Designing a minibinder for the small subunit of molybdopterin converting factor

The site on this halobacterial protein, the small subunit of molybdopterin converting factor, poses a problem of mixed chemistry. Its strands and loops expose valines, prolines and aromatic rings alongside arginines, a lysine and an aspartate. A binder has to cover nonpolar surface while leaving each charged group either a partner or access to water.

Target sequence: MQLECVFFGPFREAVGRKTVPHETDAATIGELLLELEADYPSLAGELVAGDGAELAGDTVVTIDRRHVTQLDGLETRLTDDIVVRLVPSVYGG

Starting binder, a helical protein of 65 residues: SIFERMLKAKDRKEFERLAEELEKSASLEELEKEASILLDSDDDGFNALMLIKVIFKIIEEKEKQ

Predicted structure:
Amino acid sequence: MQLECVFFGPFREAVGRKTVPHETDAATIGELLLELEADYPSLAGELVAGDGAELAGDTVVTIDRRHVTQLDGLETRLTDDIVVRLVPSVYGG
Amino acid sequence: SIFERMLKAKDRKEFERLAEELEKSASLEELEKEASILLDSDDDGFNALMLIKVIFKIIEEKEKQ
């Protein structure tokens, strides 16, 4: 499955580029986020919390401009050729 | 617009006051349109990222009602 990951602000800095084409066997957004934390150790603990049960803090994750909280949360299923945007919690600012 | 004012807010207190006003005044359609603009934008500034968060929080609250 081929999709695009778009990283905002501190996530962009952590990954080193804004837009990354990504190939994955993940079935859900939750699985993808865990895979991204494994692929980019600088993101560890920044995307998901509670052993992958919930989003970390106030992190916003959108699929085609809809936040996963408007969908099925971390169980939202992935489809080919989507754009996933990752917007970090900007606490402490 | 209120969105432009929030992007130009000079401190957290002003930003949060405008966020409260936004919650009372904005329609779901306006919120979704602005979210799309911000998500397509290259603006990684603190206020832009905070505004994205605020918009989706308000959308979530409206959908629960």

All structures and binding outcomes here come from computational prediction rather than measurement. Each trial makes swaps in the baseline, the best design so far, and is judged against it.

1. Introduced into the binder, p.Asp42Pro and p.Leu49Met give a predicted affinity that is improved. In binder helix 4, Leu49 touches target Phe8, Val87 and Val90. The longer, flexible methionine trades Val90 for Gly9, Pro10 and Pro88, and binder Ile52 now reaches target Phe8. In the binder's loop, proline gives up Asp42's salt bridges to target Arg12 and Lys18. Broader packing may outweigh that loss, though neither swap is tested alone. Both enter the baseline.

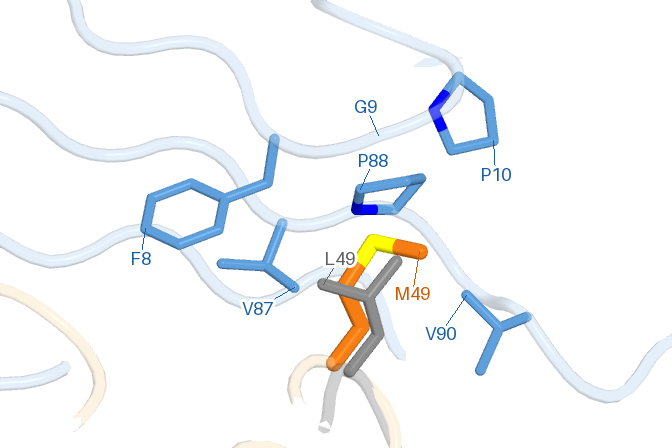
The p.Leu49Met swap, old side chain gray and new orange, with target residues including Phe8, Pro10 and Val87 in blue. Each close-up shows one of several predicted models, with close polar atoms joined by dashes; a bond that most other predictions lack is treated as absent in the text.

2. Binding with p.Phe46Asn and p.Glu63Gln is predicted to hold. In helix 4, binder Phe46 rests on target Val90, whereas asparagine only grazes Val90 and Tyr91. Binder residue 63 brushes target Gln70 either way. The ring at 46 appears dispensable in this pairing, but without a gain the baseline stays.

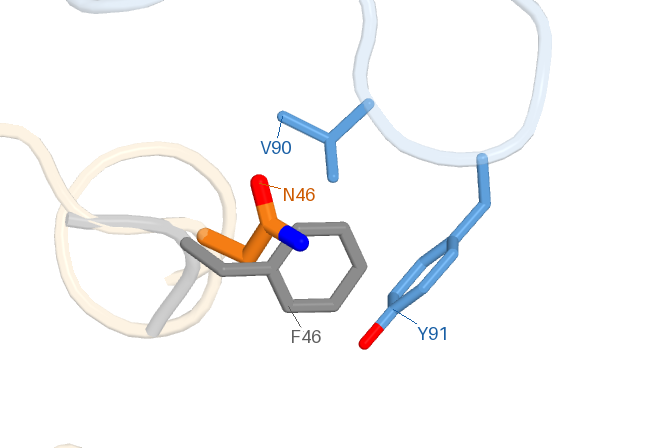
The p.Phe46Asn swap beside target Val90 and Tyr91.

3. Under p.Leu38Val and p.Leu39Asp, modelled affinity moves sharply downward. In helix 3, binder Leu39 lies against target Thr62, Arg65 and Arg85. Aspartate forms a salt bridge with Arg85, and binder Val38 meets target Phe8, but the binder shifts and its Asp40 loses salt bridges to both arginines. One new charge pair seems a poor exchange for that arrangement, and neither swap is kept.

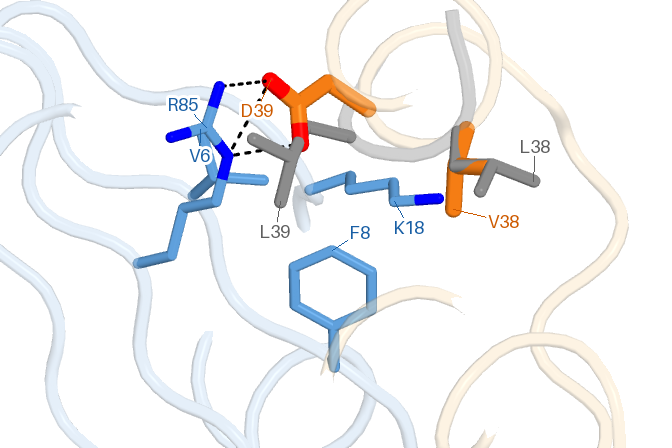
The p.Leu39Asp and p.Leu38Val swaps near target Val6, Phe8, Lys18 and Arg85, with the old binder laid onto the new pose.

4. Together, p.Phe46Pro and p.Met49Tyr give a computed affinity that is severely compromised. Binder Tyr49 reaches target Val90 but loses methionine's contacts with Phe8 and Val87, while binder Pro46 has no lasting contact. A rigid ring may fit poorly at 49, and proline, lacking an amide hydrogen, may disturb the helix. Both are dropped.

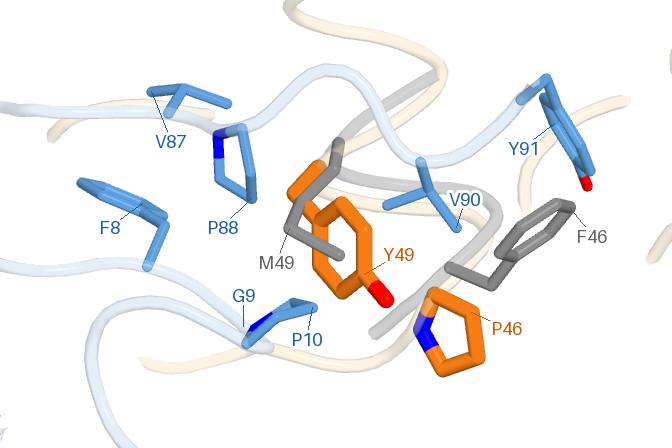
The p.Met49Tyr and p.Phe46Pro swaps near target Phe8, Pro10, Val87 and Val90.

5. Predicted binding with p.Phe56Ser and p.Glu63Thr worsens greatly. Binder Phe56, in helix 4, spans target Val60, Thr62, His67 and Gln70, while the small, polar serine scarcely reaches Val60 and His67. Binder residue 63 remains marginal, so the uncovered patch is the likelier cause. The baseline stands.

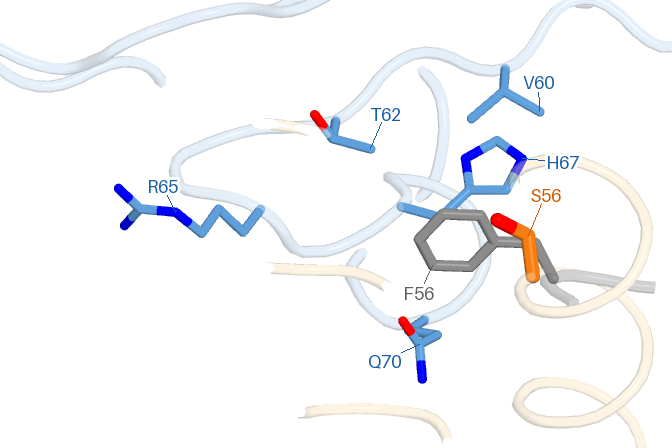
The p.Phe56Ser swap facing target Val60, Thr62, His67 and Gln70.

6. Under p.Pro42Val and p.Asp44Glu, expected affinity moves downward. The binder's loop residue Asp44 hydrogen-bonds to the backbone of target Gly9 and pairs with target Arg12 and Lys18. Glutamate preserves these bonds, but binder Ile52 loses target Phe8 and Val87, and binder Val42 makes no stable contact. A longer acid or a looser loop may unsettle nearby packing. Neither swap is retained.

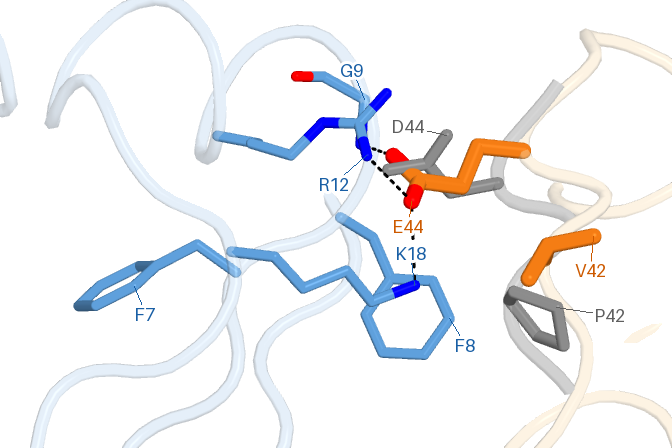
The p.Asp44Glu and p.Pro42Val swaps near target Phe8, Gly9, Arg12 and Lys18.

7. Introduced into the binder, p.Phe15Met and p.Phe56Leu give a predicted affinity that is compromised. Binder residue 15, in helix 2, has no regular target contact in either form. Leucine at 56 keeps only target His67 from the ring's patch, and binder Ile52 loses target Val87. Position 56 seems to need breadth as well as hydrophobicity, and the baseline is unchanged.

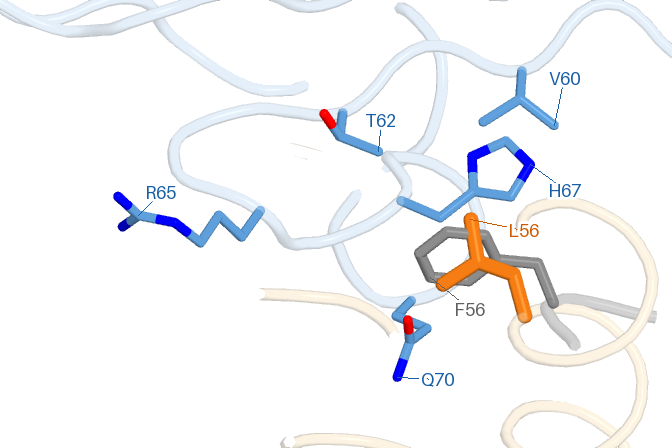
The p.Phe56Leu swap facing target Val60, Thr62, His67 and Gln70.

8. Binding with p.Ile52Leu and p.Lys53Met holds in the prediction. In helix 4, binder Leu52 keeps target Val87 but loses Phe8. Binder Met53 still touches target Asp58, and the salt bridge to that acid passes from binder Lys53 to Lys57. The neighbouring lysine may compensate for the lost charge. The swaps are not carried forward.

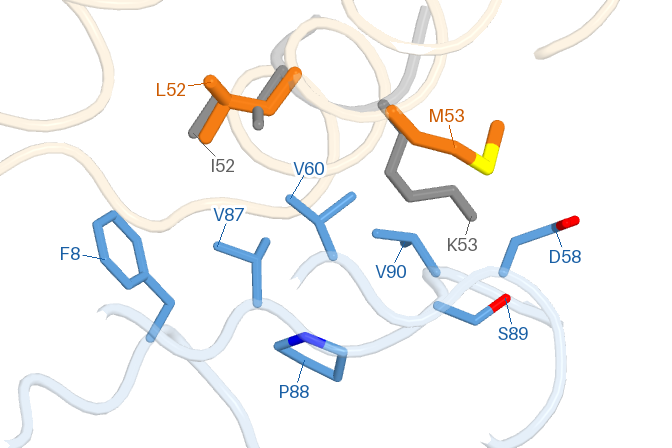
The p.Lys53Met and p.Ile52Leu swaps near target Phe8, Asp58 and Val87.

9. Under p.Phe46Gly and p.Ile52Phe, computed affinity moves far downward. Binder Phe52 touches target Phe8 and Val87, as isoleucine does, while binder Gly46 hardly reaches target Val90. Binder Asp44 also loses its bridge to target Lys18. Since trial 2 tolerates losing the ring at 46, helix destabilisation by glycine or crowding at 52 is the more plausible cause. Both swaps are discarded.

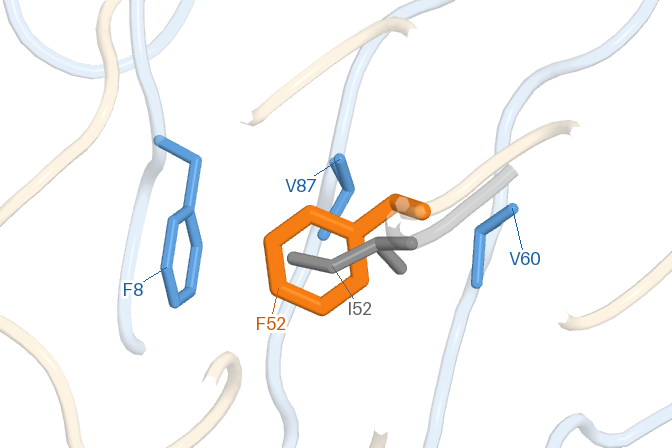
The p.Ile52Phe swap beside target Phe8, Val60 and Val87.

10. Placed in the binder, p.Asp43Phe and p.Met49Phe leave modelled affinity badly compromised. Loop residue 43 stays off the target. Binder Phe49 keeps most of methionine's partners but loses target Pro88, and binder Asp44 and Ile52 both part from target Phe8. As with tyrosine, a ring at 49 may fit poorly, though a nonpolar group at 43 could also hurt. The baseline stays.

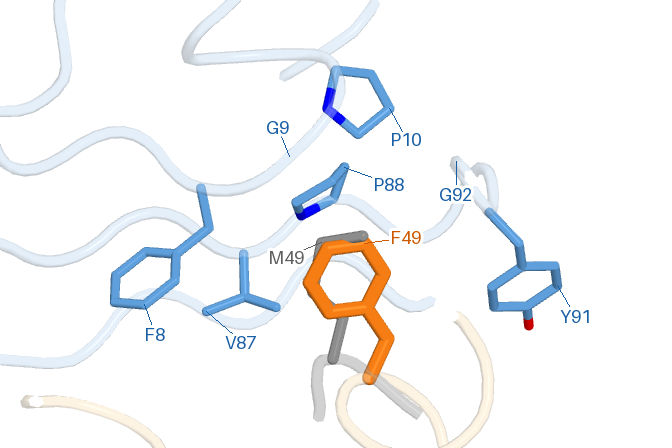
The p.Met49Phe swap among target Phe8, Gly9, Pro10, Val87 and Pro88.

11. Binding with p.Asp44Tyr and p.Ile52Met is predicted to worsen sharply. Binder Tyr44 lies against target Phe8, Arg12 and Lys18, but both salt bridges and the hydrogen bond to Gly9 are gone. Binder Met52 keeps isoleucine's partners, which points to the missing carboxylate as the main cost. Neither swap is kept.

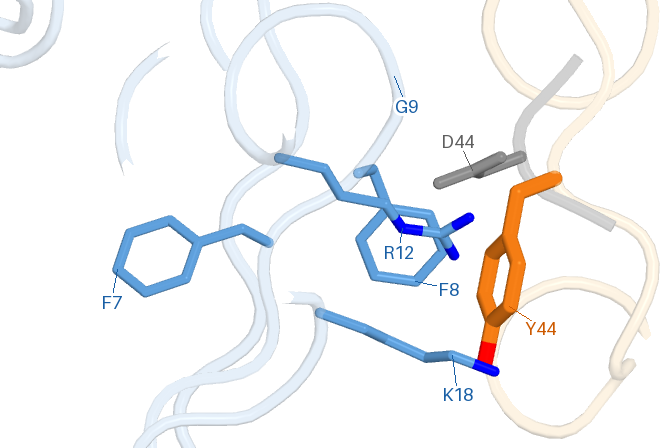
The p.Asp44Tyr swap near target Phe8, Gly9, Arg12 and Lys18.

12. Under p.Phe46Tyr and p.Glu63Asp, predicted affinity moves steeply downward. In the baseline, these helix 4 positions rest on target Val90 and graze target Gln70, respectively. The variant cannot be placed reliably on the target, so contacts cannot explain why two conservative swaps fare so poorly. Both are dropped.

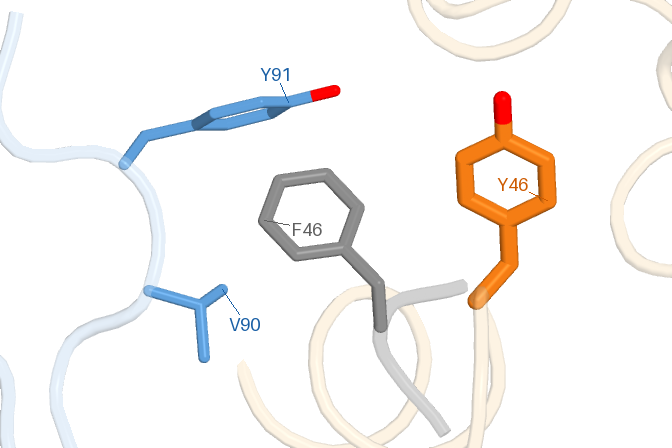
The p.Phe46Tyr swap near target Val90 and Tyr91, with the variant laid onto the earlier design's pose.

13. Introduced into the binder, p.Arg12Val and p.Ser36Ala give an expected affinity that is conserved. The binder's own Arg12, in helix 2, only skims target Tyr91, and valine loses that touch. Binder residue 36, in helix 3, brushes target Arg65 either way. Both positions appear peripheral here, and the baseline stands.

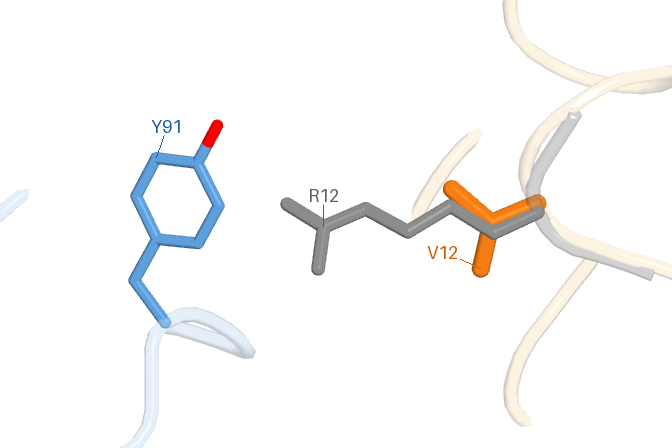
The binder's p.Arg12Val swap beside target Tyr91.

14. Modelled binding with p.Lys53Arg and p.Phe56Ser worsens greatly. Binder Arg53 preserves lysine's packing and salt bridge with target Asp58, whereas binder Ser56 again makes only glancing contact with target Val60 and His67. Two large losses with different companion swaps strongly implicate removal of the ring. Neither swap is retained.

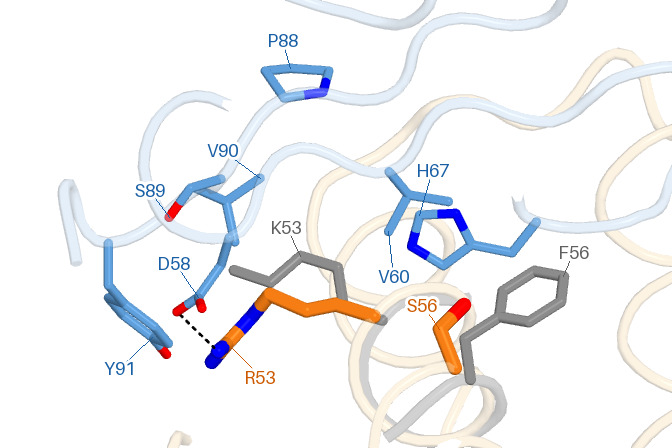
The p.Lys53Arg and p.Phe56Ser swaps near target Asp58, Val60 and His67.

15. Under p.Leu39Thr and p.Phe46Val, computed affinity moves far downward. Binder Thr39 keeps the backbone hydrogen bond to target Arg85 but loses leucine's packing against Thr62, Arg65 and Arg85. Binder residue 46 exchanges target Val90 for Tyr91. Lost coverage at 39 would agree with trial 3, although both new residues are beta-branched and may weaken their helices. The baseline is unchanged.

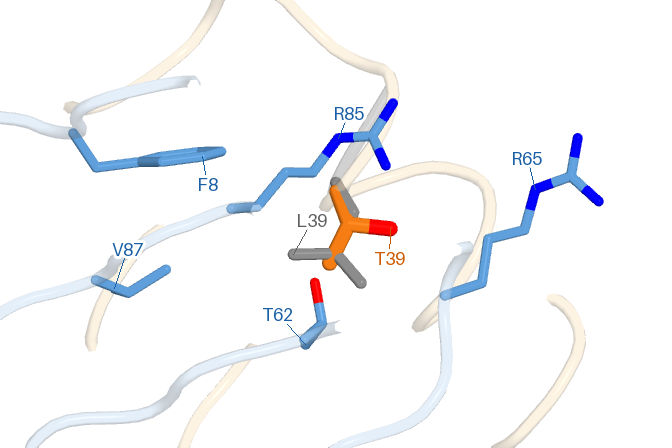
The p.Leu39Thr swap facing target Thr62, Arg65 and Arg85.

16. Together, p.Glu20Ala and p.Lys53Ile give a predicted affinity that is improved. Binder Ile53 gives up the salt bridge to target Asp58 and settles against target Val60 and Tyr91. Binder Phe15 and Val54 also gather around Tyr91, and binder Ile52 gains target Val60, while binder Met50 leaves target Val90. This nonpolar cluster plausibly explains the gain, though alanine at 20, away from the target, may help by stabilising helix 2. Both swaps are kept.

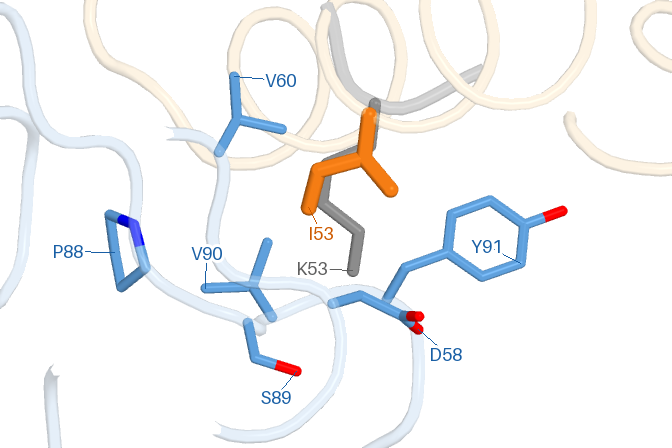
The p.Lys53Ile swap near target Asp58, Val60 and Tyr91.

The best design overall carries p.Glu20Ala, p.Asp42Pro, p.Leu49Met and p.Lys53Ile. It is predicted to bind far better than the starting design, and its interface is modelled with confidence.

Final sequence: SIFERMLKAKDRKEFERLAAELEKSASLEELEKEASILLDSPDDGFNAMMLIIVIFKIIEEKEKQ

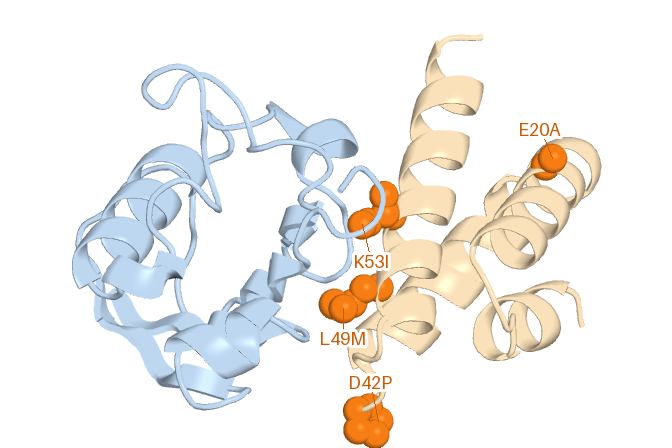
The whole final complex, target pale blue and binder pale orange, with side chains that differ from the start as orange spheres.

Against this target, the predictions favor a nonpolar face on binder helix 4. Flexible methionine at 49 covers target Phe8 through Pro10 and Val87, a medium aliphatic residue at 52 meets Val87, and isoleucine at 53 joins the cluster around target Tyr91. Phenylalanine at 56 spans target Val60, Thr62, His67 and Gln70. Beside this face, they favor leucine at 39 and aspartate at 40 against target Arg65 and Arg85, and a short acid at 44 for target Arg12, Lys18 and the Gly9 backbone.

Because the swaps come in pairs, each preference is an inference. The predictions argue most clearly against shrinking binder residue 56, and also against small polar residues at 39, rings at 49 and removing the charge at 44. Position 46 accepts asparagine, but glycine, proline, valine and tyrosine there all accompany large predicted losses and are best avoided.